# Tuning a helical minibinder against a glyoxylase-like hydrolase

The starting design was an 83-residue minibinder with an acidic N-terminal stretch followed by two helices. Both helices lay against the target, a glyoxylase-like metal-dependent hydrolase (beta-lactamase superfamily II) from Gemmatimonadota. All structures were predicted, and every gain or loss in binding came from computation rather than measurement.

Target sequence: MRRIARLLTLLALPLAAAGCTMHLNAVEGPASIAIPTSYPWESTIYAVRTESGVLLVDLGWTGAARPLRRGLARIGARPEDVTDVFVTHSHRDHIGAWRAVQQARFHVGASERAMLESLKEHADLPSRAGDLVLGNPAPWPGEVNVHSFSADTVMVIGGDTVRAFLNPGHTAGSASYLIRGVLYVGDAVYRSYVTGYRPASHIFTADHAQSRASLVSLFDRVRPYSPAWVCTAHGKCARPDERFIRKVLGDAFPDTAPAPN

Starting binder sequence: MDDDDDDDFDPDDFDDPDDDEDFIDLVIEAIDALIALRKLIDRLDQGAGGGGVDPSEIAMALGYLVIAIILVREIGRRIRGRR

The binder's first helix began with a polar section. Its E21 and D25 formed salt bridges with target R212 and R198, respectively. Binder E29 hydrogen-bonded to the backbone of target H202 and I203, and binder D32 to target S192 and the backbone of Y193. Further along, the helix rested on the target loop carrying Y39 and P40.

The second helix made largely hydrophobic contacts, with M60 against target W61, Y64 against W41, I67 against F204, and I70 and L71 against I203. Each round changed the working design, meaning the best binder up to that point, and was compared with it. All changes refer to binder residues.

## 1. Round of E29D+A33S+K39R+L71Y

E29D+A33S+K39R+L71Y was expected to hurt binding severely, and the starting design was kept. The variant could not be placed on the target with confidence, so its contacts were unknown.

Aspartate is one carbon shorter than glutamate and may have fallen short of the target backbone at H202 and I203. K39R put a broader charged group where lysine had lain against target Y39, P40 and Y193, while L71Y brought a large ring to target I203. A33 had no stable contact. The loss could not be traced to any one change.

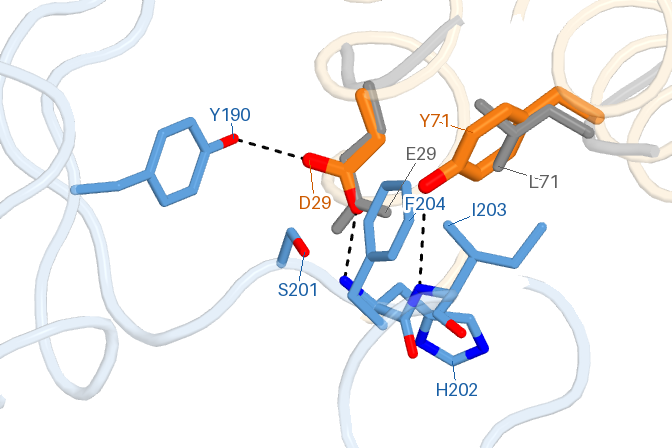
E29D and L71Y near target Y190, S201, H202, I203 and F204, with old side chains gray, new ones orange and target residues blue. Each close-up shows one of several predicted models, with close polar atoms joined by dashes; some don't hold up in repeat predictions, and the text doesn't count them.

## 2. Round of Y64W

Y64W was expected to help binding, and it entered the working design. The tyrosine on the second helix had touched only target W41, whereas the tryptophan kept that contact and also reached target F204.

The larger indole ring probably filled more of the space between these aromatic residues and buried more nonpolar surface. Because the change was made alone, the predicted gain belonged to this position.

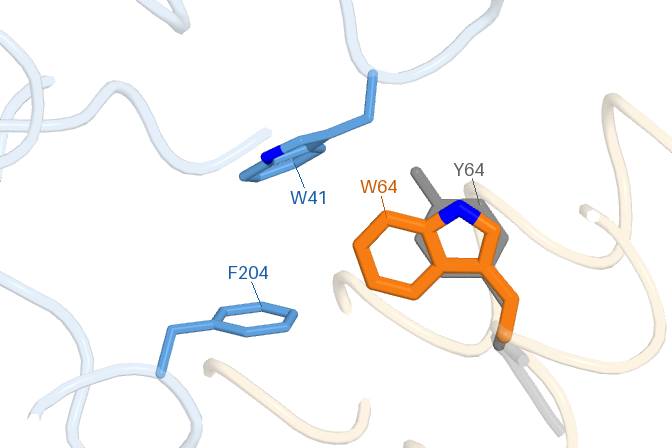
Y64W with target W41 and F204, the old binder superimposed on the new pose.

## 3. Round of P17I+E21K+L26F+E29F

A large loss of binding was expected from P17I+E21K+L26F+E29F, which was discarded. No reliable binding arrangement emerged.

E21K placed a positive charge where the binder had paired with target R212, inviting repulsion. E29F removed the carboxylate that bonded to the backbone of target H202 and I203, a role phenylalanine cannot fill. L26F enlarged a side chain that lay against H202 in the working design, and P17 had no lasting contact. The lost polar pairings were plausible causes, although neither was tested separately.

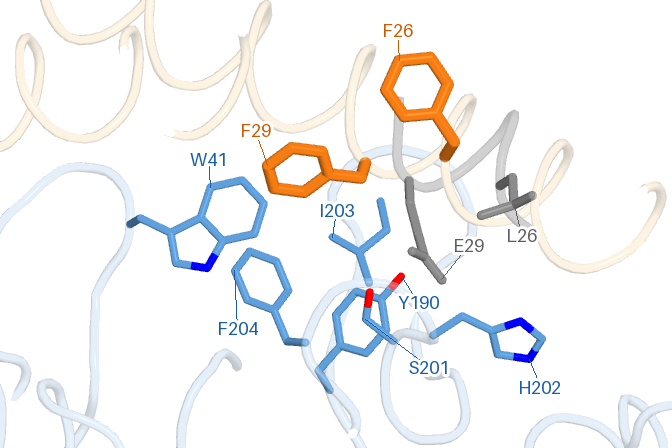
E29F and L26F with target W41, Y190, S201, H202, I203 and F204.

## 4. Round of V66I

V66I was expected to make little difference to binding and was not adopted. Neither valine nor isoleucine at this second-helix position touched the target consistently. The added carbon apparently found too little surface to matter.

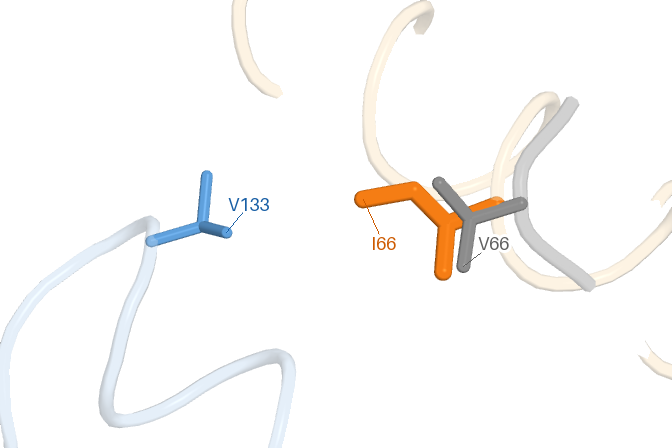
V66I beside target V133.

## 5. Round of R43W

With R43W, binding was expected to suffer, so the arginine stayed. Both side chains lay against target Y39, late in the first helix, and tryptophan gained no further partner.

The contacts alone did not explain the loss. A flexible, charged arginine may suit this site better than a rigid indole, perhaps through a cation–π interaction with the tyrosine ring.

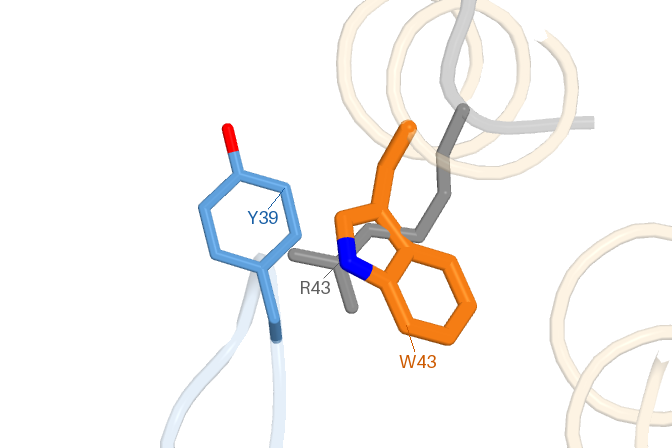
R43W next to target Y39.

## 6. Round of D25F+I31D+I35V+D45E

The combination D25F+I31D+I35V+D45E was expected to hurt badly and was dropped. Its position on the target was too uncertain to assign new contacts.

In the working design, D25 formed salt bridges with target R198 and R212 and touched H202. Phenylalanine could not replace that charge pairing. I31D made the opposite exchange, putting a charge where a hydrophobic side chain had met target V194. I35V shortened the residue facing target Y193, while D45 had no regular partner. The mismatches at positions 25 and 31 seemed the likeliest causes, but their effects could not be separated.

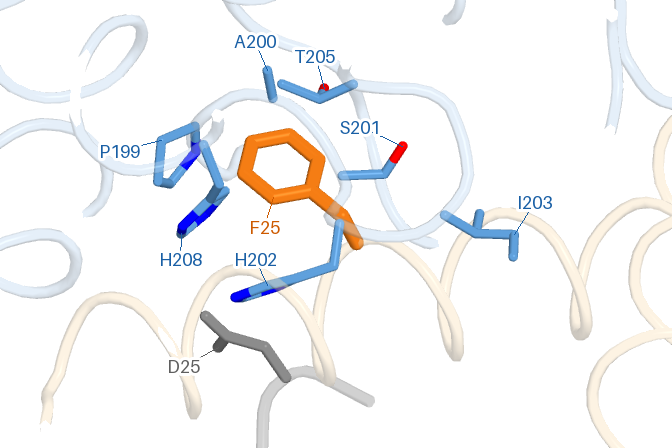
D25F with target residues P199 to I203, T205 and H208, the variant superimposed on the earlier design's pose.

## 7. Round of S56F

S56F left expected binding about the same, and the working design kept its serine. That serine, early in the second helix, had no persistent contact, while phenylalanine reached target S38. A ring against a small polar loop residue probably buried too little nonpolar surface to pay off.

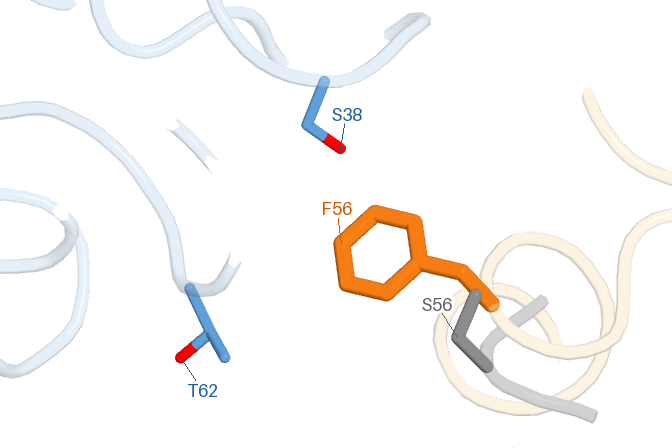
S56F near target S38 and T62.

## 8. Round of D3E

D3E was expected neither to help nor to hurt, and it was set aside. It preserved the negative charge in the binder's N-terminal loop, and neither side chain engaged the target consistently.

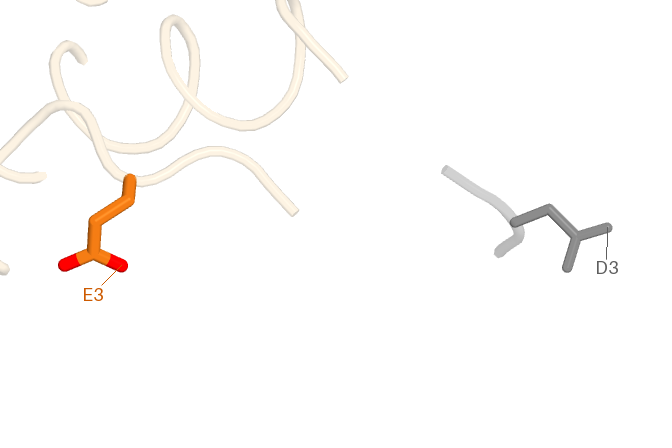
D3E, with the old binder superimposed on the new pose and no target residue close enough to draw.

## 9. Round of A36I+L62I+G63Y+V66I

Together, A36I+L62I+G63Y+V66I were expected to help, and all four joined W64 in the working design. On the first helix, A36 had only grazed target P40 and Y193. Isoleucine sat firmly against both and also reached W41.

On the second helix, positions 62, 63 and 66 had lacked stable contacts. Now Y63 lay across target A129, G130 and L134, I62 met V133, and I66 brushed A129 and V133. The binder also shifted on the target, bringing its M60 against L134 and its R78 into a hydrogen bond with H202.

The gain probably came from covering more of this nonpolar target helix, where the small A129 and G130 leave room for a ring, and from filling the space near P40. No single change could be credited. V66I had been neutral alone in round 4, though its role here remained open.

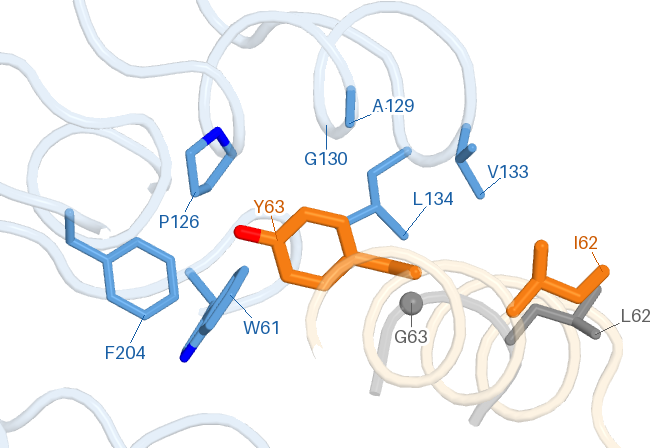
G63Y and L62I with target W61, P126, A129, G130, V133, L134 and F204.

## 10. Round of D2S

No appreciable effect on binding was expected from D2S, and it was not carried forward. It removed a charge from the acidic N-terminal loop, at a position with no settled target contact before or after.

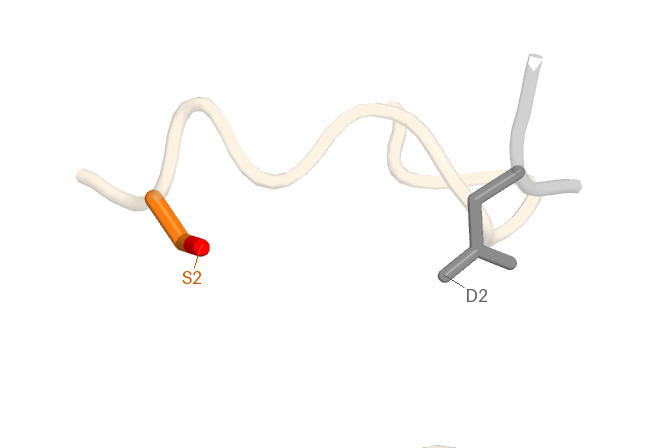
D2S, with the old binder overlaid on the new pose and no target residue within drawing range.

## 11. Round of E29Q+D32T+I35P+L71W

E29Q+D32T+I35P+L71W was expected to hurt binding greatly, and the working design stood. Q29 hydrogen-bonded to target Y190 and S201 instead of the backbone of H202 and I203. T32 touched target W41 and Y193 but lacked the aspartate's hydrogen bonds to S192 and the Y193 backbone. P35 lost contact with Y193, and proline also tends to disrupt a helix. W71 kept target I203 and added F204.

The binder moved as well. Its E21 traded target R212 for R198 and K247, and its D22 paired with R198, while its L26 and I28 left target H202 and T195, respectively. The new contacts apparently did not make up for the disturbed first helix, although individual contributions were unresolved.

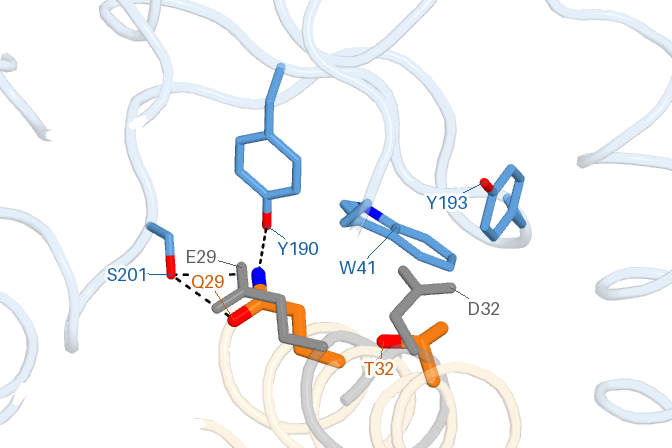
E29Q and D32T with target W41, Y190, Y193 and S201, the old binder superimposed on the new pose.

## 12. Round of D22Y

For D22Y, the expectation was essentially unchanged binding, so the aspartate remained. Both residues lay against target H202. Around that histidine, binder D25 gained a hydrogen bond and close contact, while binder L26 lost its contact and R78 its hydrogen bond. These exchanges may have roughly cancelled.

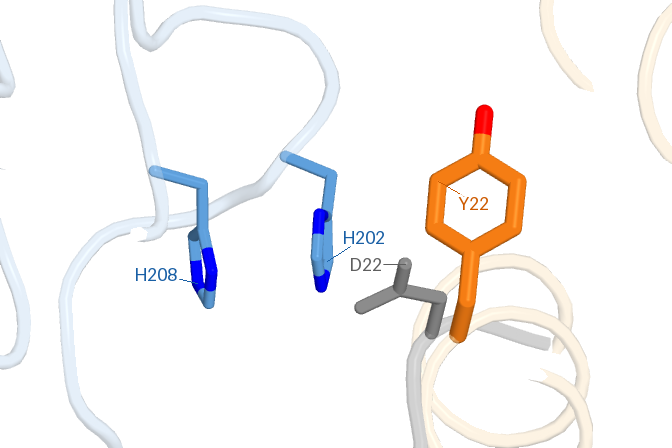
D22Y near target H202 and H208.

## 13. Round of D3E

Tried on the updated working design, D3E was again expected to be neutral and was left out. As in round 8, neither acidic side chain held a lasting contact with the target.

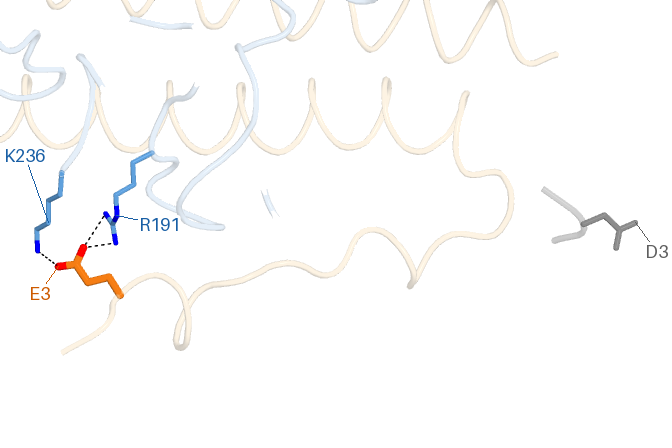
D3E with target R191 and K236, the old binder overlaid on the new pose.

## 14. Round of S56F

Repeating S56F gave no expected advantage or penalty, and it was not retained. Serine still had no stable partner, and phenylalanine only skimmed target S38, T62 and L134. Such glancing contact was probably too light to matter.

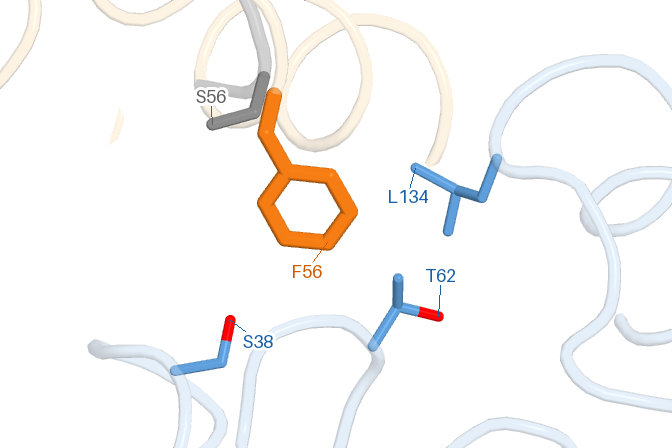
S56F with target S38, T62 and L134.

## What the predictions favor

The best design overall came from round 9 and carried A36I+L62I+G63Y+W64 together with I66, the tryptophan having arrived as Y64W in round 2. It was expected to bind better than the starting design, and its interface was predicted with confidence.

Final binder sequence: MDDDDDDDFDPDDFDDPDDDEDFIDLVIEAIDALIILRKLIDRLDQGAGGGGVDPSEIAMAIYWLIIAIILVREIGRRIRGRR

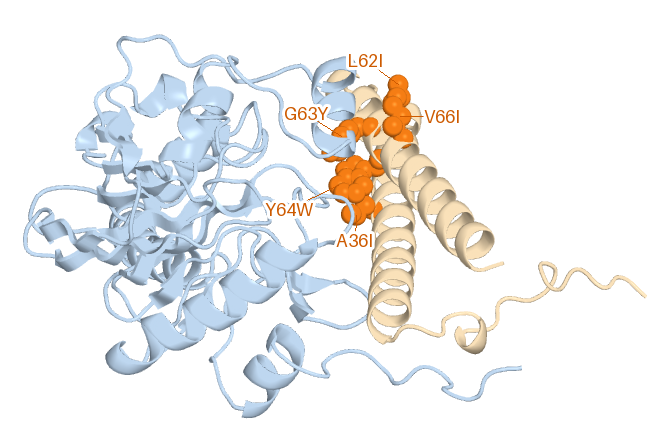
The final complex, with the target pale blue, the binder pale orange and side chains that differ from the start as orange spheres.

The predictions favored a first helix with acidic residues in specific places: binder E21 and D25 facing target R212 and R198, E29 at the backbone of H202 and I203, and D32 at S192 and Y193. Every variant that altered one of these fared far worse, though always alongside other changes. Hydrophobic I31, I35 and I36 covered target V194, Y193 and P40, and binder K39 and R43 lay against target Y39.

On the second helix, the predictions favored broad nonpolar coverage. Tryptophan at binder position 64, spanning target W41 and F204, was the only gain isolated to one change. Binder Y63 and I62 extended the interface over the target helix from A129 to L134 as part of a group, while M60, I67, I70 and L71 covered target W61, F204, L125 and I203.

The predictions argued against tryptophan at position 43 and, less directly, against losing the acidic pairings, placing charge at position 31 or putting proline within the first helix. The changes tried at positions 2, 3, 22 and 56 offered no expected benefit.